Target, a bacterial cupin type-1 domain-containing protein: MQRIHIDDAEGTLFPAGRRTRVLVGKDSPLQAKGFVMGRVRIFPGGSIPPHEHFNEEIYHILSGSGEMEAGNETETVRAGDTVYLDPNIPHTLRNTGGSDMEILFVYSPAGVVEHWQEELEGKR

Starting binder, a 112-residue nanobody: EVQLVESGGGLVQAGGSLRLSCVASGITLSDYFLAWYRQPPGNERDWVATIYLGSTYYADSVKGRFTVSRDNAKNTLYLQMNSLEPEDTATYYCWDYQYEIWGQGTLVTVSS

Predicted structure:
């Protein structure tokens, strides 16, 4: 059995005002063949900016509220909601609340999504 | 060494205005995500405003009264506070995402 506690995952701060922590995947002692799993803390006014990838994905909202856009659809999401994101659908999530928004994400297949590095380099 | 220094606080009567400044030393303030928070006496720190690129966002309690802005030439983040209310009494802090650091804050006291 391999284990990590989220307090031991430093994660990456992104320019759009969030911290992404991969718990299963790159830079974790936990590796899975089929998926990546992690947590995101989105600061008030922050976001996961518009992007797409071939991986199917879910976001599960642990706390806070925000605006979820996927394709041409926009919905308010709050704690307890789960959003399924089809492969290649453009999507973004913005924290519209006054406190940190916390989500859990899972995507498949495993691997590193290219938009993270693009954001760090200022290309997004 | 990296520091954020807030200033511009003080005692002001309700309906008054103040402009807070946050000056960075040892770093260049981010062109991306910057924020103001405040901590009322005896309470937790609350978000006030965010500036990200050209977009600004505000807590509902300050919307229409406060304006966040940035002057890159002076390496300074500003918070213009108008129509101040006693409920705005707090220590105000700036926050830069690059370093996850807080300054010592600047106290704003709004009297009725």

The site centers on the target's Leu13 to Arg19 stretch and its Phe43 to Gly46 segment. The nanobody's Tyr32, Tyr52 and Tyr97 gather around target Pro15, Phe33 spans both segments, and Tyr57 reaches target Arg94. Nanobody numbering simply runs along the sequence shown. All structures and effects on binding here are computed predictions, not measurements.

The first design puts tryptophan in place of Tyr52 and arginine in place of both Leu53 and Gln98. By the model's reckoning, it is a stronger binder than the starting sequence. In CDR2, Trp52 keeps the old packing against target Pro15 and Ala16 and adds a hydrogen bond to the Pro15 backbone. Arg53 bonds to the backbone of target Arg124, where leucine had no lasting contact. In CDR3, Arg98 only grazes target Leu13, which the binder's Glu100 stops touching. The new hydrogen bonds are a plausible cause, though no edit is isolated. This becomes the parent sequence, the basis for further edits.

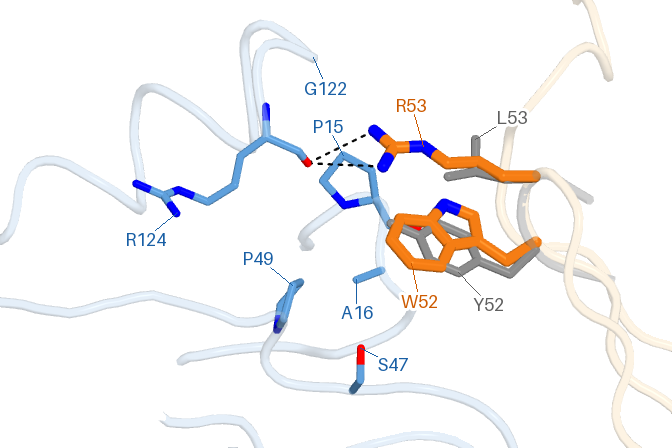
Trp52 and Arg53 near target Pro15, Ala16 and Arg124, with old side chains gray, new ones orange and target residues blue. The close-ups each come from a single predicted structure, whose polar contacts are dashed; the text goes by what most predictions agree on, which may be fewer bonds.

With methionine in place of Tyr57, binding is predicted to worsen. This CDR2 position still touches target Gly45 but trades Arg94 for Thr96. A flat ring may suit the arginine side chain better than flexible methionine does, and Tyr57 stays.

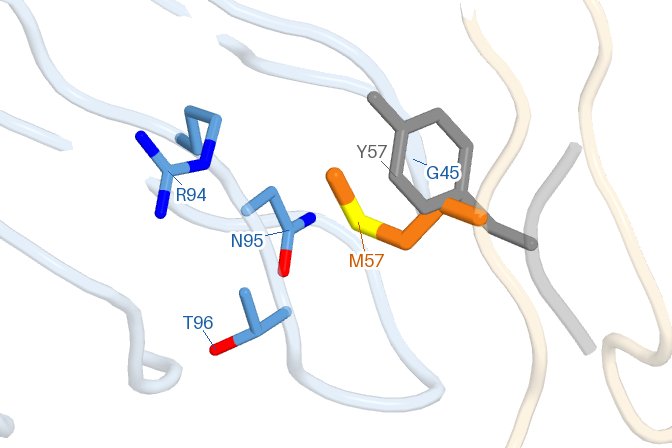
Methionine in place of Tyr57, with target Gly45, Arg94 and Thr96.

For glycine in place of Arg53, phenylalanine in place of Tyr97 and glutamine in place of Arg98, predicted binding is much lower. The parent sequence has Arg53 bonded to target Arg124 and Tyr97 against target Leu13, Phe14, Pro15 and Phe43. The variant cannot be placed reliably, so its contacts are unknown, although glycine has no side chain to make Arg53's bond. None of the edits is kept.

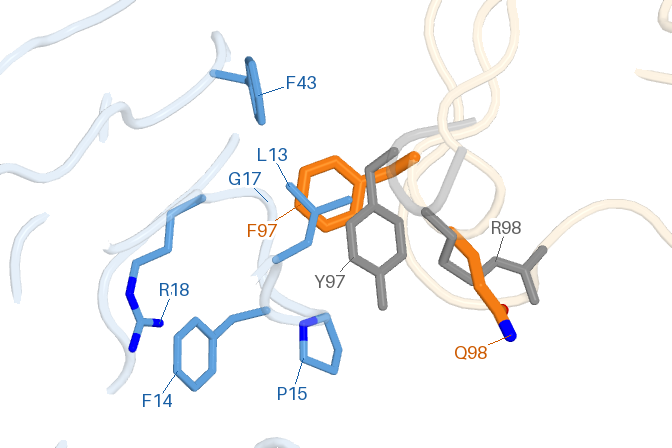
Phe97 and Gln98 near target Leu13, Phe14, Pro15 and Phe43.

The next design also has glycine in place of Arg53 and phenylalanine in place of Tyr97, now with arginine in place of Ser30. The model rates it a far weaker binder than the parent sequence, again with no trustworthy pose, and it is dropped. Ser30, in CDR1, has no regular contact to lose. Suspicion falls on the two edits shared with the previous design, without separating them.

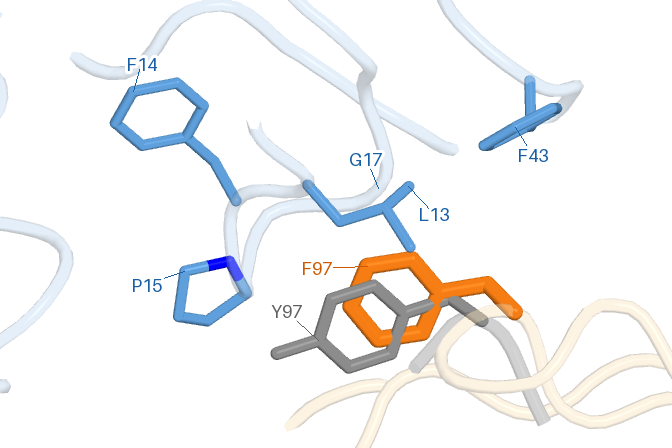
Phenylalanine in place of Tyr97, with target Leu13, Phe14, Pro15 and Phe43.

Binding with tyrosine in place of Phe33 and valine in place of Tyr99 is expected to improve. In CDR1, Tyr33 keeps the packing on target Ala16, Gly17, Phe43 and Gly46 and exchanges Gly45 for Pro44. It also hydrogen bonds to the Pro44 backbone, presumably through its hydroxyl, while its own backbone bonds to that of target Pro15. The binder's Tyr32 now rests on Pro15, and Trp52 shifts its packing from Pro15 to target Pro49. Position 99 stays clear of the target, making Tyr33 the likelier contributor. Both edits join the parent sequence.

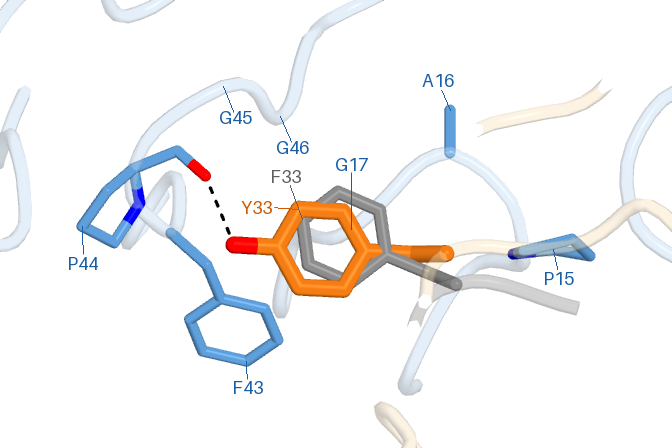
Tyrosine in place of Phe33, among target Pro15, Ala16, Gly17, Phe43 and Pro44.

For leucine in place of Tyr97, computed binding to the target is higher. Tyrosine lies along target Leu13, Phe14 and Pro15, whereas leucine keeps Leu13 and turns to Gly17 and Phe43. The binder's Trp52 also regains its packing on Pro15. This edit stands alone, so it earns the credit, perhaps because a compact, branched side chain fits that nonpolar patch better than a ring. Leu97 is carried forward.

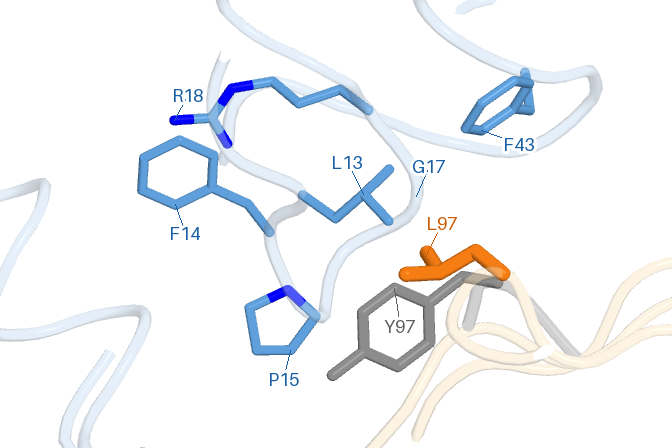
Leucine in place of Tyr97, with target Leu13, Gly17 and Phe43.

Next come asparagine in place of Tyr33, isoleucine in place of Thr50 and isoleucine in place of Tyr57. The variant is predicted to bind far more weakly than the parent sequence, and no dependable pose emerges. Tyr33 and Thr50 both hydrogen bond to the target's Pro44 backbone, and Tyr57 covers target Gly45 and Arg94. Asparagine is much shorter than tyrosine and isoleucine has no hydroxyl, so several supports probably go at once. The edits are discarded.

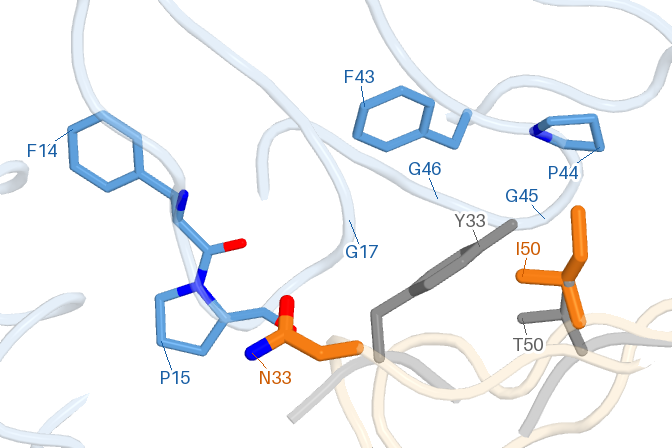
Asn33 and Ile50, laid onto the parent's pose, near target Pro15, Phe43 and Pro44.

With leucine in place of Tyr32, modelled binding worsens sharply. Tyr32, in CDR1, packs only on target Pro15 here, yet the variant has no convincing placement. Aromatic rings stack well on proline, which leucine may be unable to imitate, though that contact hardly explains so large a loss. Tyr32 stays.

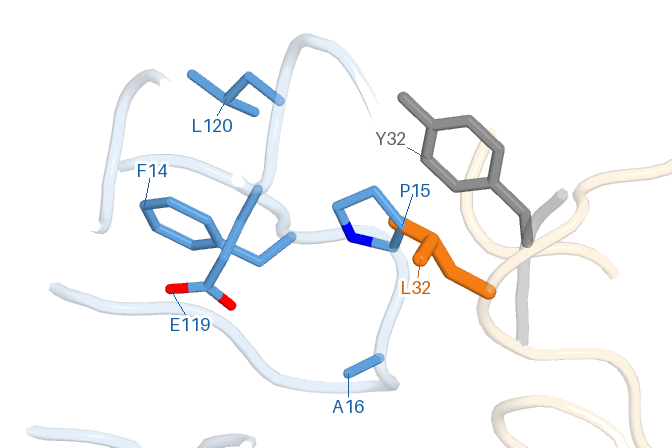
Leucine in place of Tyr32, laid onto the parent's pose, near target Phe14 and Pro15.

For isoleucine in place of Tyr33 and tyrosine in place of Leu97, predicted binding is far lower. No reliable complex results, and both edits are dropped. Going back to Tyr97 undoes an earlier gain, but earlier parents bind in the model with that residue. That points toward Ile33, which is nonpolar but lacks both the flat face and the hydroxyl that tyrosine offers target Gly17, Phe43 and Pro44.

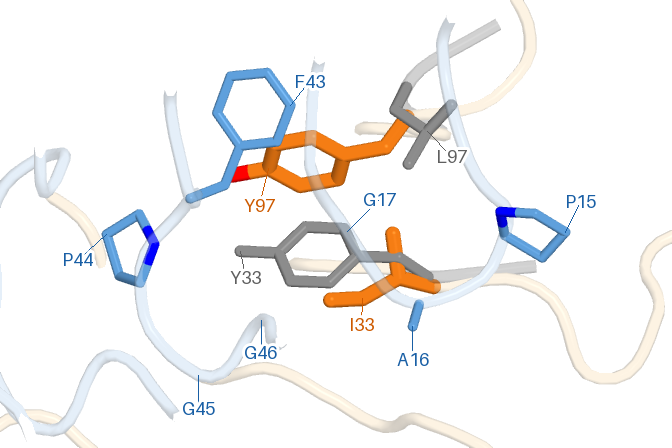
Ile33 and Tyr97, laid onto the parent's pose, with target Gly17, Phe43 and Pro44.

Another design has lysine in place of Tyr33 and phenylalanine in place of Tyr57. By the model's estimate, it is a much weaker binder than the parent sequence, with an uncertain pose. Phenylalanine preserves a ring for target Gly45 and Arg94, while lysine brings a flexible, charged chain to the largely nonpolar surface under Tyr33. Lysine looks the more disruptive, but it is not tested alone, and neither edit is kept.

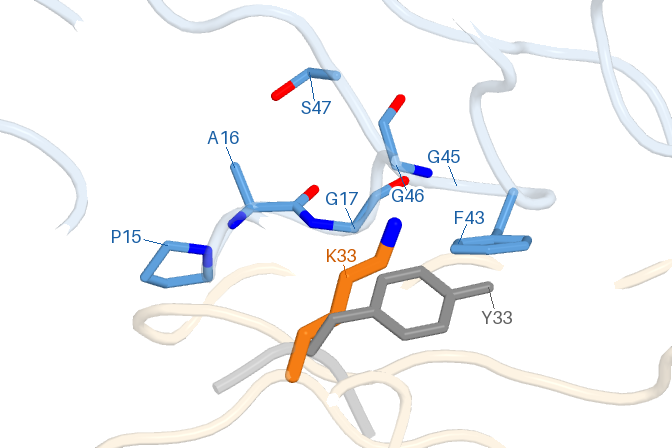
Lysine in place of Tyr33, laid onto the parent's pose, near target Ala16, Gly17 and Phe43.

Binding with asparagine in place of Tyr32, phenylalanine in place of Trp52 and asparagine in place of Tyr57 is predicted to fall steeply. This time there is a pose to inspect. Asn32 still touches target Pro15, and the binder's Leu97 now does too. Phe52 packs on Pro15 and Ala16, but it has no ring NH for the backbone hydrogen bond and no longer reaches target Pro49. Asn57 keeps target Gly45 and loses Arg94. These losses may add up, and the parent sequence stands.

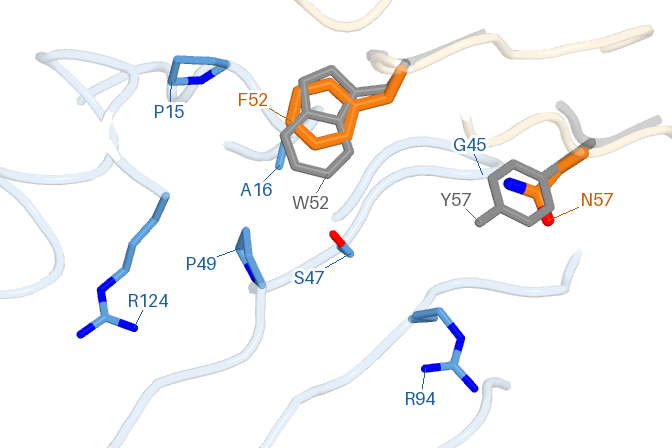
Phe52 and Asn57, with target Pro15, Ala16, Gly45, Pro49 and Arg94.

For tyrosine in place of Trp52 and glycine in place of Arg53, computed binding is lower. Tyr52 retains packing on target Pro15 and Ala16 but gives up the hydrogen bond and Pro49. Gly53 loses the bonds that arginine now makes to the backbone of target Gly122 and Arg124, and the binder's Leu97 slips off target Gly17. This fits the idea that CDR2's backbone contacts help, so Trp52 and Arg53 remain. It also shows that Gly53 need not abolish the pose, at least in this parent.

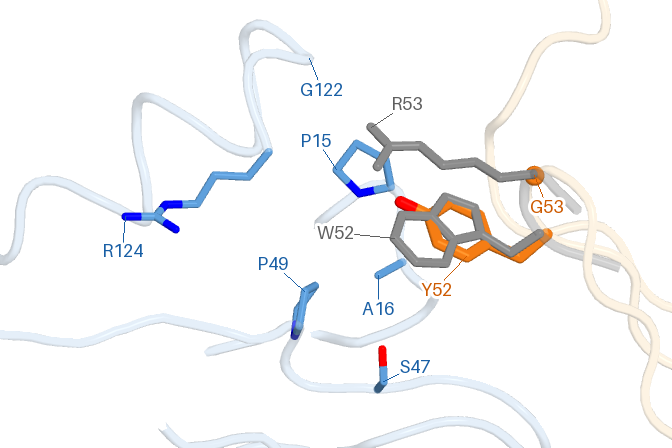
Tyr52 and Gly53, with target Pro15, Ala16, Gly122 and Arg124.

Now take serine in place of Tyr33, histidine in place of Leu97 and lysine in place of Arg98. The model judges this a far weaker binder than the parent sequence and cannot settle on a placement. Serine has a hydroxyl but little of tyrosine's reach or surface, and histidine brings polarity to target Leu13 and Phe43. Either seems a likelier problem than the conservative edit at 98, which only brushes Leu13. All three are set aside.

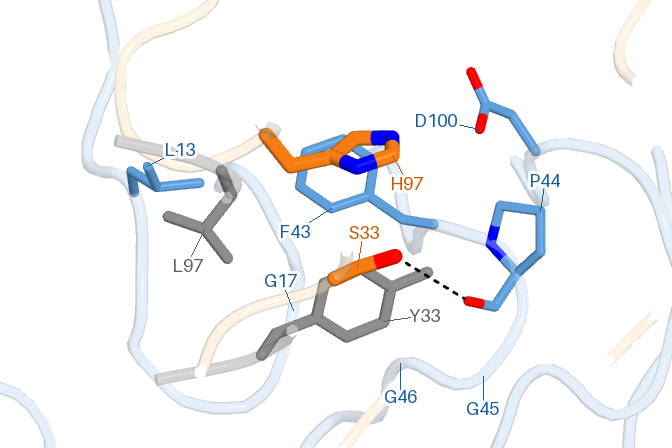
Ser33 and His97, laid onto the parent's pose, near target Leu13, Phe43 and Pro44.

With glutamine in place of Asp31 and tyrosine in place of Val99, binding is expected to improve. Asp31 only skims target Pro15, and neither new residue has a persistent contact. Elsewhere, the binder's Tyr32 gains target Phe14 and Glu100 returns to target Leu13. The direct contacts do not explain the gain, which may come from a small adjustment of CDR1 and CDR3. Both edits enter the parent sequence, restoring the original Tyr99.

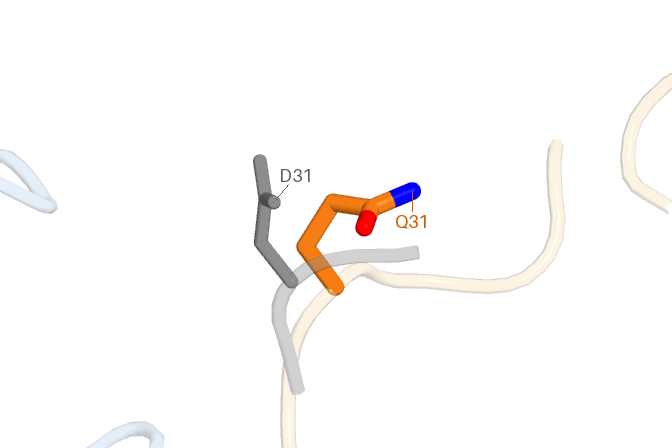
Glutamine in place of Asp31, with no target residue close enough to draw.

For tryptophan in place of Tyr32 and glutamine in place of Tyr57, predicted binding is about steady. Trp32 covers target Leu13, Phe14 and Pro15 as tyrosine does and extends to Leu120, while Gln57 keeps target Gly45 but loses Arg94. A gain could be offsetting a loss, or both edits could be nearly neutral. The parent sequence is unchanged.

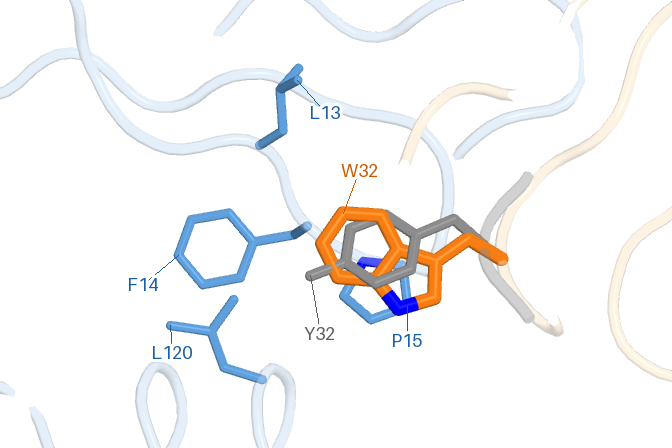
Tryptophan in place of Tyr32, with target Leu13, Phe14, Pro15 and Leu120.

Leucine in place of Tyr32 comes up again, now in the updated parent sequence. By the model's reckoning, the variant is a far weaker binder, once more without a credible pose. The tyrosine it replaces spans target Leu13, Phe14 and Pro15. Together with the tryptophan design, this suggests that a broad ring suits the position and that being hydrophobic is not enough. Tyr32 is retained.

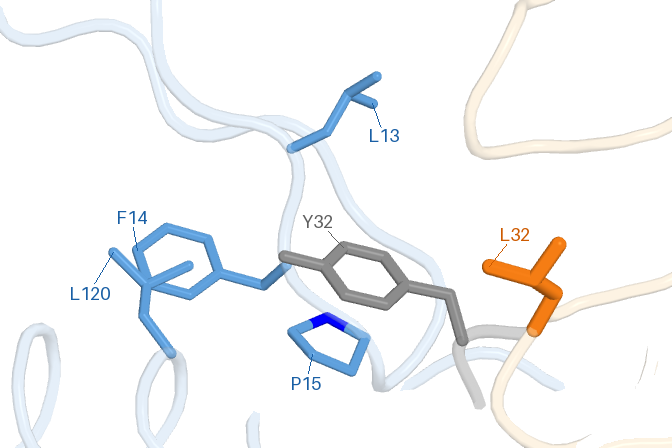
Leucine in place of Tyr32, with target Leu13, Phe14, Pro15 and Leu120.

The best design overall is the parent sequence that took on Gln31 and Tyr99. It has a confidently modelled interface and is predicted to bind far better than the start, from which it differs by Gln31, Tyr33, Trp52, Arg53, Leu97 and Arg98.

Final sequence: EVQLVESGGGLVQAGGSLRLSCVASGITLSQYYLAWYRQPPGNERDWVATIWRGSTYYADSVKGRFTVSRDNAKNTLYLQMNSLEPEDTATYYCWDLRYEIWGQGTLVTVSS

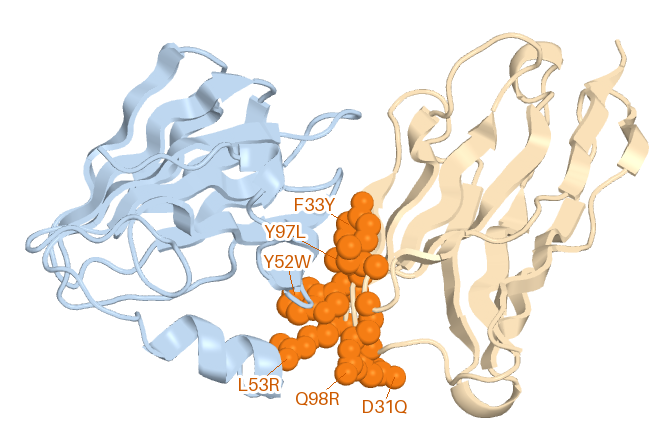
The whole final complex, with the target pale blue, the binder pale orange and side chains that differ from the start as orange spheres.

For this target, the predictions favor rings around Pro15 and hydrogen bonds to exposed backbone. On the binder, that means an aromatic at 32, tyrosine at 33 to bridge the two target segments, and tryptophan at 52 to pack and bond at Pro15. Arg53 extends the backbone bonding to target Gly122 and Arg124. Position 97 does best with leucine against target Leu13, Gly17 and Phe43, and tyrosine at 57 beats methionine beside target Arg94. The binder's Thr50 bonds to target Pro44, Trp47 packs on Pro44 and Gly98, Trp95 packs on Phe43, and Glu100 forms a salt bridge with target Arg19, though none of these is tested alone.

The predictions argue most directly against leucine at 32. They also disfavor small, aliphatic or charged residues at 33, smaller rings at 52 and glycine at 53, with the caution that those edits always come alongside others.